Side-chain variants of a minibinder against an actinomycete competence protein

The target was a competence protein from Actinomycetes, or possibly one domain of it.

Target sequence: MTAARDVAAGLLAALTERGWTVATAESLTGGQVAATLVDVPGASRSLRGGVVAYATDLKGSVLGVDADLLAAHGAVHPEVARQMAEGVRAVLGADVGLATTGVAGPDPQDGFSPGTVHVAVAGPAGTVVRSLELTGDRPAIRTATCAAVLREALHAVRSAHPGGGAGTPGPPDALELS

Starting binder sequence: MSAEEQIYFIVNYFGVYLDLEDGKSGKIKIRITVPKEKFEKFKKTLESYKNLLKQFKNVKIYEKGDKVIIELS

Predicted structure:
Amino acid sequence: MTAARDVAAGLLAALTERGWTVATAESLTGGQVAATLVDVPGASRSLRGGVVAYATDLKGSVLGVDADLLAAHGAVHPEVARQMAEGVRAVLGADVGLATTGVAGPDPQDGFSPGTVHVAVAGPAGTVVRSLELTGDRPAIRTATCAAVLREALHAVRSAHPGGGAGTPGPPDALELS
Amino acid sequence: MSAEEQIYFIVNYFGVYLDLEDGKSGKIKIRITVPKEKFEKFKKTLESYKNLLKQFKNVKIYEKGDKVIIELS
């Protein structure tokens, strides 16, 4: 979609400005996040690659998601998304890791309805997870998830302090932020 | 800068966990998980953003193990 590509272009520009790289860890989106980033000319300056950990066990074996977490809660869980993002960041040696997991439908999965999704962004300062209840059919849910993780990533990169994390000066006063 | 953006900025500075949950009505639930050793400085910083906490109807702060949980809704 044009809107998702505009967000992807903004994200890649923000990453280039900071000298940061990015990697994707995808489940329900099946590679769409990586593909959307690749669509932007010059993506290779920032994009390291991606992992499609579609099967639940691959989230553990490839991305290092805790096996007890997966056994207890399955793949549709905010902590799984967090660990996928952190895992792909480590595995692919990227500054930023993006993760998507959830239920695209049409059938429920593990007791969750279609549209239950979690996206995560792991960066040098920390990791954020956003949990969403999306509407629509399977393609609409997958497309919206892709847009959501890219928007979350852009927000995270733009909100990061100069120098990228721990040891930086304290946050500016609220007046400076407004 | 919205309350969400300000929280995002502070959370990134301290390197702590942030969980956001979008509701159907457009309401957002925010959970911040802060190690106990970072909590006093985190709390002071959060309070220095004068109008930030006023934007939430509910603020809960409680301990869980070696962490402090801050919930805003």
């Amino acid at each position: 979609m044009t809107a998702a590509r505009d967000v992807a272009a903004g994200l890649l520009a923000a990453l280039t400005e900071r000298g940061w790289t990015v990697a994707t860890a995808e489940s329900l989106t099946g590679g769409q996040v990586a593909a959307t980033l690749v669509d932007v000319p010059g993506a290779s300056r920032s994009l390291r690659g991606g992992v499609v950990a579609y099967a639940t066990d691959l989230k553990g074996s490839v991305l290092g998601v805790d096996a007890d977490l997966l056994a207890a809660h399955g793949a549709v869980h905010p902590e799984v998304a967090r660990q996928m993002a952190e895992g792909v960041r480590a595995v692919l040696g990227a500054d930023v890791g993006l993760a998507t997991t959830g239920v695209a439908g049409p059938d429920p999965q593990d007791g969750f309805s279609p549209g239950t999704v979690h996206v995560a962004v792991a960066g040098p300062a920390g990791t954020v997870v956003r949990s969403l209840e999306l509407t629509g059919d399977r393609p609409a849910i997958r497309t919206a998830t892709c847009a959501a993780v890219l928007r979350e990533a852009l927000h995270a990169v733009r909100s990061a302090h100069p120098g990228g994390g721990a040891g930086t000066p304290g946050p500016p006063d609220a007046l400076e932020l407004s | 800068m919205s309350a969400e953006e300000q929280i995002y900025f502070i959370v990134n500075y301290f390197g702590v966990y942030l969980d956001l949950e979008d509701g159907k009505s457009g309401k957002i639930k925010i959970r911040i998980t802060v190690p106990k050793e970072k909590f006093e400085k985190f709390k002071k910083t959060l309070e220095s953003y004068k109008n930030l906490l006023k934007q939430f109807k509910n603020v809960k702060i409680y301990e869980k193990g070696d962490k402090v949980i801050i919930e805003l809704s």

All structures and outcomes here were computed, so each verdict reflects a predicted interface and not a measured affinity.

The first step combined E4T, Y8F, G15A and L20Q in the binder, and the result was inferior to the start by the score. In the binder's first helix, Glu4 had formed a salt bridge with target Arg130, and Tyr8 had hydrogen-bonded to target Glu152. Its loop residue Gly15 had bonded to the backbone of target Ala125, and its strand residue Leu20 had rested against target Val128 and Arg130. The variant could not be placed reliably, so the lost charge, hydroxyl and hydrophobic surface were only possible causes.

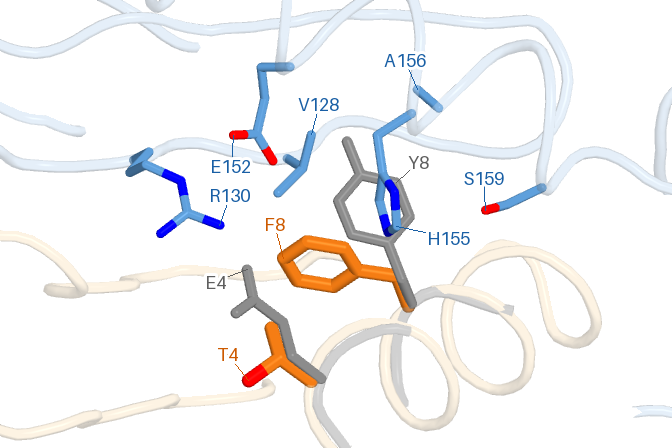
Y8F and E4T overlaid on the earlier pose near target Arg130, Glu152 and His155, with old side chains gray, new ones orange and target residues blue. The close-ups each come from a single predicted structure, whose polar contacts are dashed; only those that persist from model to model count as bonds in the text.

With L18V alone, predicted affinity decreased, and the start remained the working design. Leu18, in the binder's first strand, had packed against target Val128 and paired its backbone with target Val129. The valine variant's position was uncertain, but its shorter side chain may have reached Val128 less well.

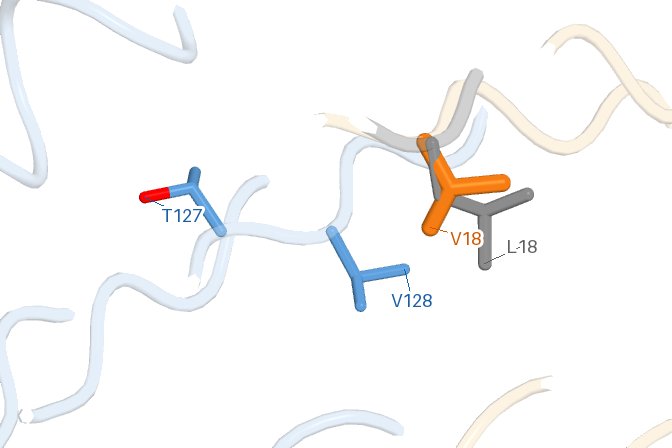
L18V beside target Thr127 and Val128.

The next mutation, L20I, was favored by the calculation and entered the working design. Like leucine, binder Ile20 lay against target Val128 and Arg130 and made backbone hydrogen bonds with target Val129 and Ser131. Elsewhere, binder Tyr8 lost its packing against target Glu152. These contacts did not explain the gain, although the preference of beta-branched residues for strands may have contributed.

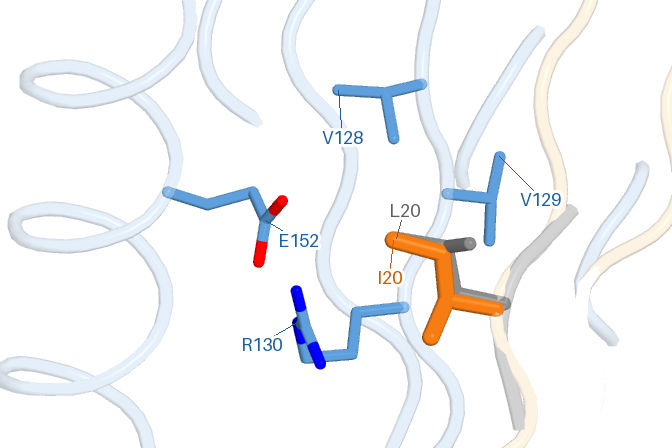
L20I with target Val128, Val129, Arg130 and Glu152.

Y13S, L18F and Y49F together were strongly disfavored by the calculation. Binder Tyr13 had packed against target His161, Gly170 and Pro171, binder Leu18 against target Val128, and binder Tyr49 had hydrogen-bonded to the backbone of target Pro172. No dependable complex emerged. Removing a ring, crowding the strand or deleting a hydroxyl could each have been responsible.

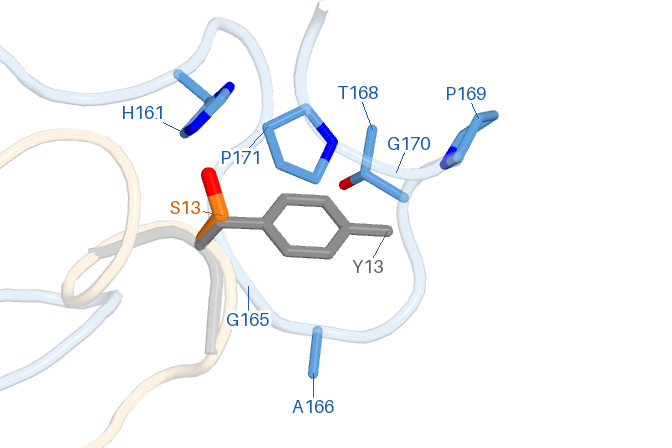
Y13S overlaid on the earlier pose near target His161, Gly170 and Pro171.

Under F9R, D22E, K29P and V68A, predicted affinity decreased sharply. Binder Phe9 had lain against target His161, Pro171 and Pro172, and binder Asp22 had formed a salt bridge with target Arg130. The binder's Lys29 and Val68 had no consistent target contact, but both sat in strands, where a proline or a smaller side chain might weaken the fold. The model settled on no binding mode, leaving the cause open.

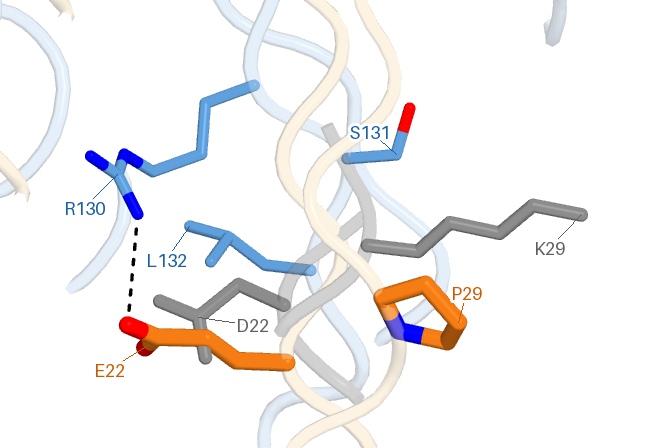
D22E and K29P, shown with target Arg130, Ser131 and Leu132.

The variant carrying M1W, E4S, Y8R and F9L was far inferior by the score. Binder Met1 had no regular partner, but the other mutations removed the carboxylate that paired with target Arg130 and both rings facing the target around His155 and His161. Arginine was probably a poor substitute for binder Tyr8 against target Val128 and Ala156, though the new contacts could not be established.

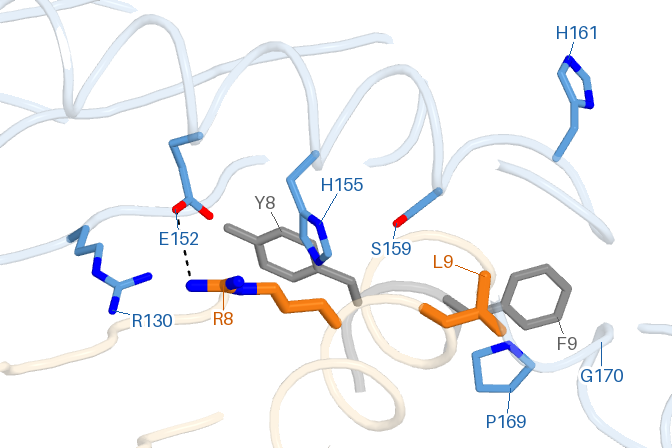
Y8R and F9L near target Glu152, His155, Ser159 and His161.

F9S, G15S and I20R followed, and the calculation heavily disfavored them. Binder Gly15 had only grazed target Ala125, whereas binder Phe9 and Ile20 had supplied nonpolar packing around target Pro171 and Val128, respectively. Making both polar was a plausible cause, but no trustworthy arrangement was found to confirm it.

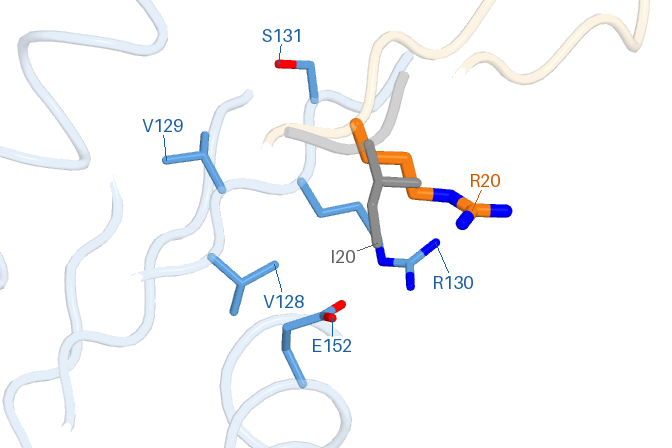
I20R overlaid on the earlier pose near target Val128, Arg130 and Glu152.

The single mutation L18P greatly decreased predicted affinity. The backbone of binder Leu18 had hydrogen-bonded to target Thr127 and Val129, joining the two proteins strand to strand. Proline has no amide hydrogen and fits regular strands poorly, so it probably broke this pairing. The variant had no well-defined position on the target.

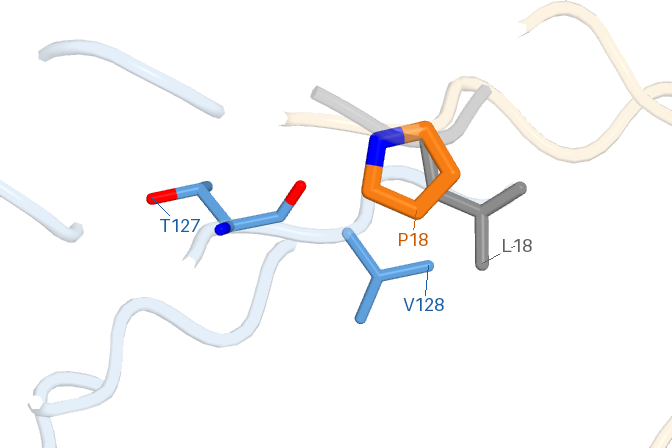
L18P overlaid on the earlier pose beside target Thr127 and Val128.

The ninth step made M1R, F9W and Y17A, which proved superior by the score and were all carried forward. Binder Arg1, like methionine, found no lasting partner. Binder Trp9 kept the packing and backbone hydrogen bond with target His161 but lost target Pro171 and Pro172. Binder Ala17 only brushed target Arg82 and Thr127, where tyrosine had packed. Nothing in these contacts accounted for the improvement.

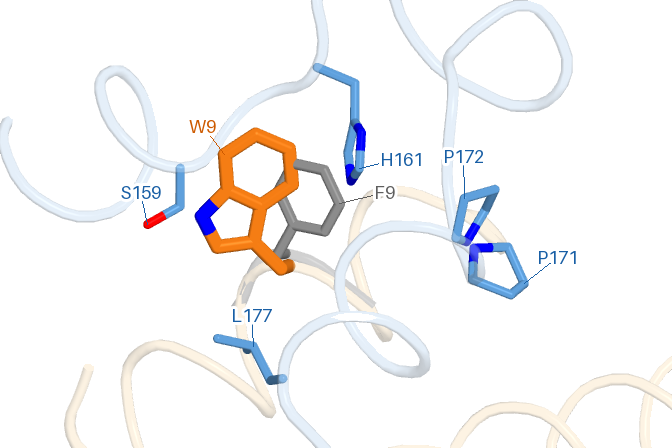
F9W with target Ser159, His161, Pro171 and Pro172.

E5R, L18V and D19S gave a design far inferior by the score. Binder Glu5 had leaned on target His155, and binder Asp19 had formed a salt bridge with target Arg82. The new geometry was unresolved. L18V had already been unfavorable alone, and removing the acidic side chains may have added to the cost.

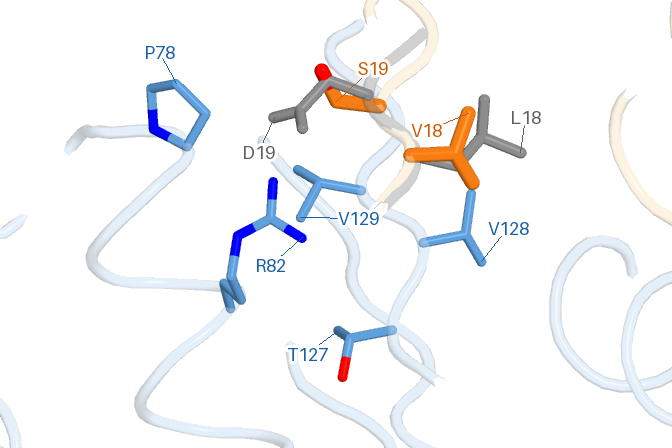
L18V and D19S overlaid on the earlier pose near target Arg82, Val128 and Val129.

Next came Y8L, Y13W, D22F and S48V, with a large decrease in predicted affinity. Binder Ser48 had been marginal to the interface, while binder Tyr13 had lain along target His161 and Thr168 to Gly170. Leucine could not reproduce the hydrogen bond from binder Tyr8 to target Glu152, nor phenylalanine the salt bridge from binder Asp22 to target Arg130. The complex was too uncertain to show which change mattered.

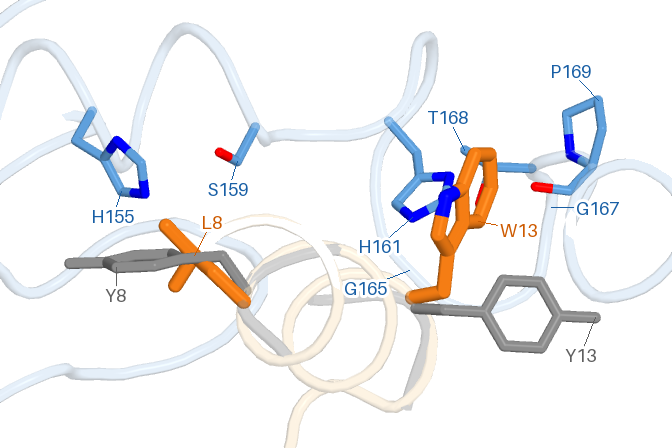
Y13W and Y8L overlaid on the earlier pose near target His155, His161 and Thr168.

Y8L, now joined by V16L and K50Q, was strongly disfavored by the calculation. Of the binder residues replaced, Val16 had scarcely met target Ala125 and Lys50 had no stable contact, but Tyr8 had nestled among target Val128, His155, Ala156 and Ser159. Losing that ring was the likeliest cause, although it was not isolated and the variant could not be positioned with confidence.

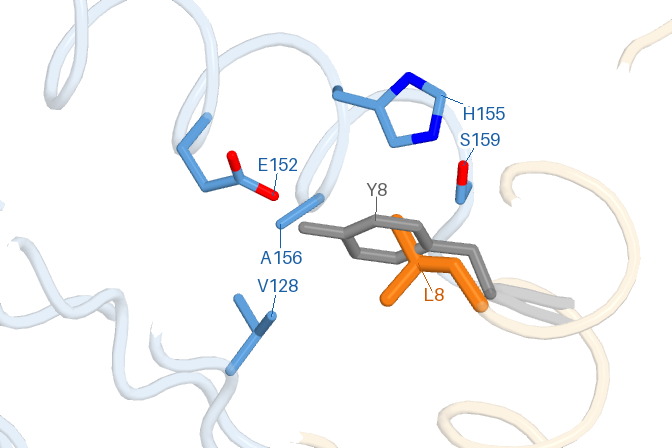
Y8L overlaid on the earlier pose among target Val128, Glu152, His155 and Ala156.

The reversion A17Y left predicted affinity essentially unchanged, and the working design kept alanine. Binder Tyr17 regained its packing against target Arg82 and Thr127 and hydrogen-bonded to target Glu86. Binder Tyr49 picked up target Asp173, while binder Ile20 lost target Val128. This neutral result suggested that the ninth step had owed its gain to M1R, F9W or both.

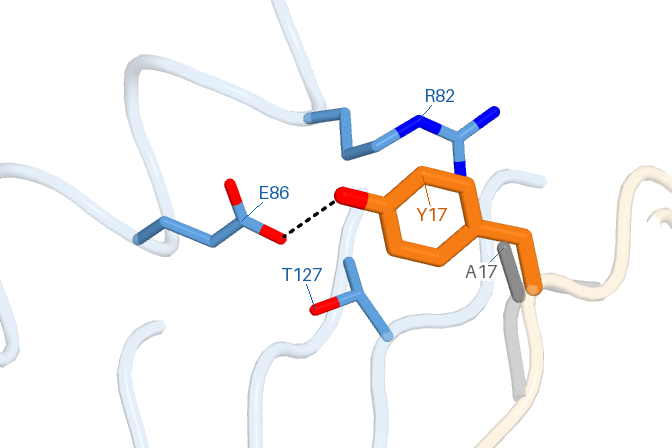
A17Y with target Arg82, Glu86 and Thr127.

I20K on its own was far inferior by the score. Binder Ile20 had sat against target Val128 and Arg130, so lysine would bring a positive charge to a site both hydrophobic and already cationic. That mismatch remained an inference, since the calculation yielded no reliable complex, but it agreed with the earlier combinations containing glutamine or arginine here.

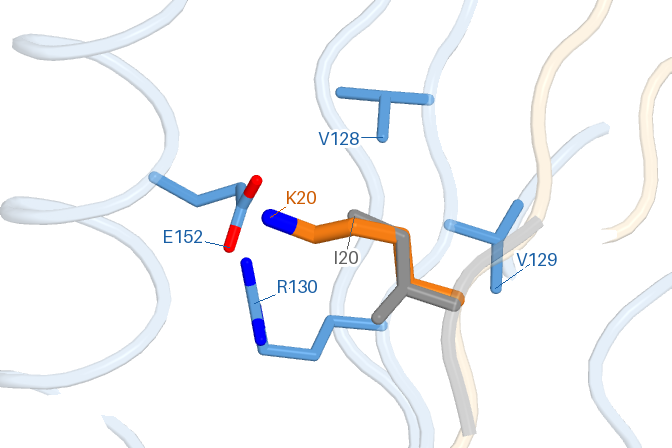
I20K overlaid on the earlier pose near target Val128, Arg130 and Glu152.

With G15W, predicted affinity decreased steeply. Where the binder's glycine had just reached target Ala125, tryptophan packed against target Pro124, Ala125 and Gly164. Binder Ile20 lost target Val128, but that had also happened with A17Y at no overall cost. The contacts thus explained little, and the binder's loop may have needed a backbone shape easiest for glycine.

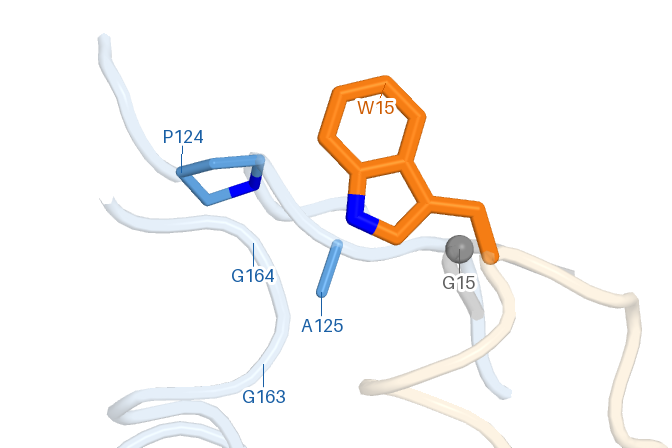
G15W beside target Pro124, Ala125 and Gly164.

The combination of Q6M, A17Y, D19H and D22E was strongly favored by the calculation and became the working design. Binder His19 exchanged the aspartate's salt bridge with target Arg82 for packing against target Pro78 and Val129 and a hydrogen bond to target Ser131. Binder Tyr17 covered target Arg82, Thr127 and Val129, and binder Glu22 preserved the salt bridge with target Arg130 and the backbone bond with Ser131. Binder Met6, like glutamine, made only glancing contact, while binder Tyr13 and Ile20 lost target Pro169 and Val128, respectively. The fuller packing around binder His19 was a plausible source of the gain, but no mutation could be credited alone.

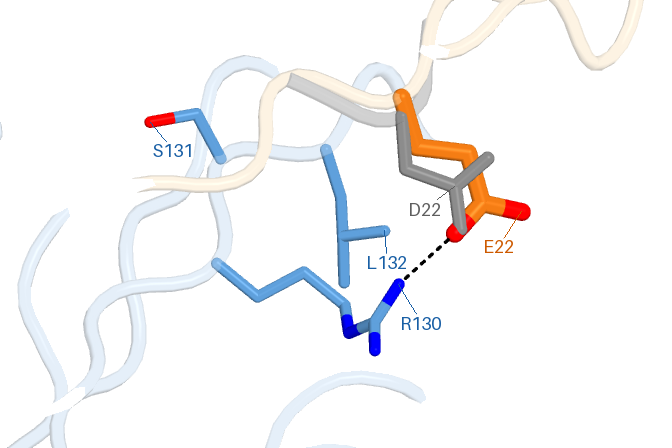
D22E with target Arg130, Ser131 and Leu132.

M6I, V11I and Y13N were together far inferior by the score. Binder Ile6 gained packing against target Pro172 and Leu177, and binder Ile11, like valine, hardly reached target Ala125. The binder's Asn12 and Gly15 gained hydrogen bonds to the target backbone at Ser159 and Ala125. Binder Asn13, however, merely skimmed target Thr168, whereas tyrosine had rested on target His161. Losing that aromatic contact may have outweighed the additions.

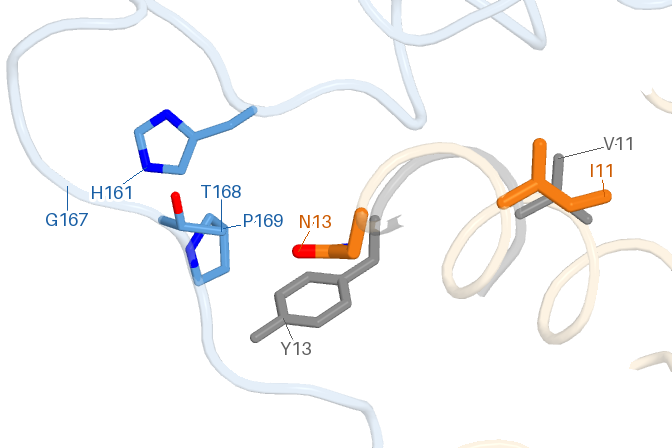
Y13N and V11I with target His161, Thr168 and Pro169.

The best design was therefore that of the sixteenth step, far superior to the start by the score and with a confidently predicted interface. It carried M1R, Q6M, F9W, D19H, L20I and D22E, with binder Tyr17 restored.

Final binder sequence: RSAEEMIYWIVNYFGVYLHIEEGKSGKIKIRITVPKEKFEKFKKTLESYKNLLKQFKNVKIYEKGDKVIIELS

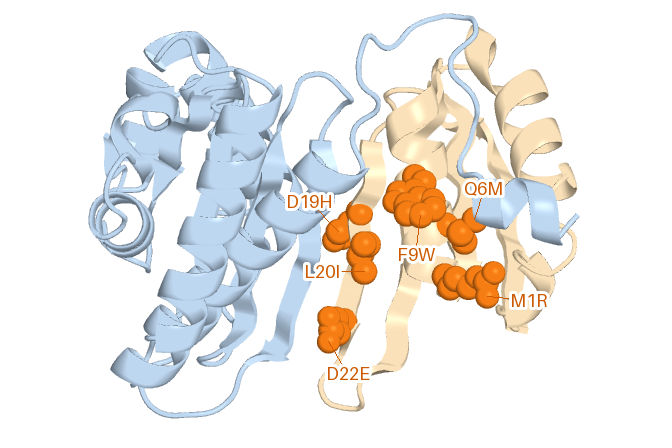
The whole final complex, with the target pale blue, the binder pale orange and side chains that differ from the start as orange spheres.

The predictions favored a binder whose first strand paired with the target backbone from Thr127 to Ser131. On that binder strand they preferred leucine at 18 against target Val128, isoleucine at 20 against target Arg130, and an acidic residue at 22 that shared this arginine with binder Glu4. Binder position 17 accepted alanine or tyrosine, and histidine at 19 was favored as part of a combination. On the binder's first helix, the preferred designs kept Tyr8 against the target helix bearing Glu152 and His155, and aromatic residues at 9 and 13 toward the target segment from Ser159 to Pro171, although this evidence came only from combined mutations.

The changes most clearly disfavored in the binder were proline or valine at 18, lysine at 20 and tryptophan in place of Gly15. Every combination that removed a ring from position 8, 9 or 13 also greatly decreased predicted affinity, even where new contacts appeared elsewhere.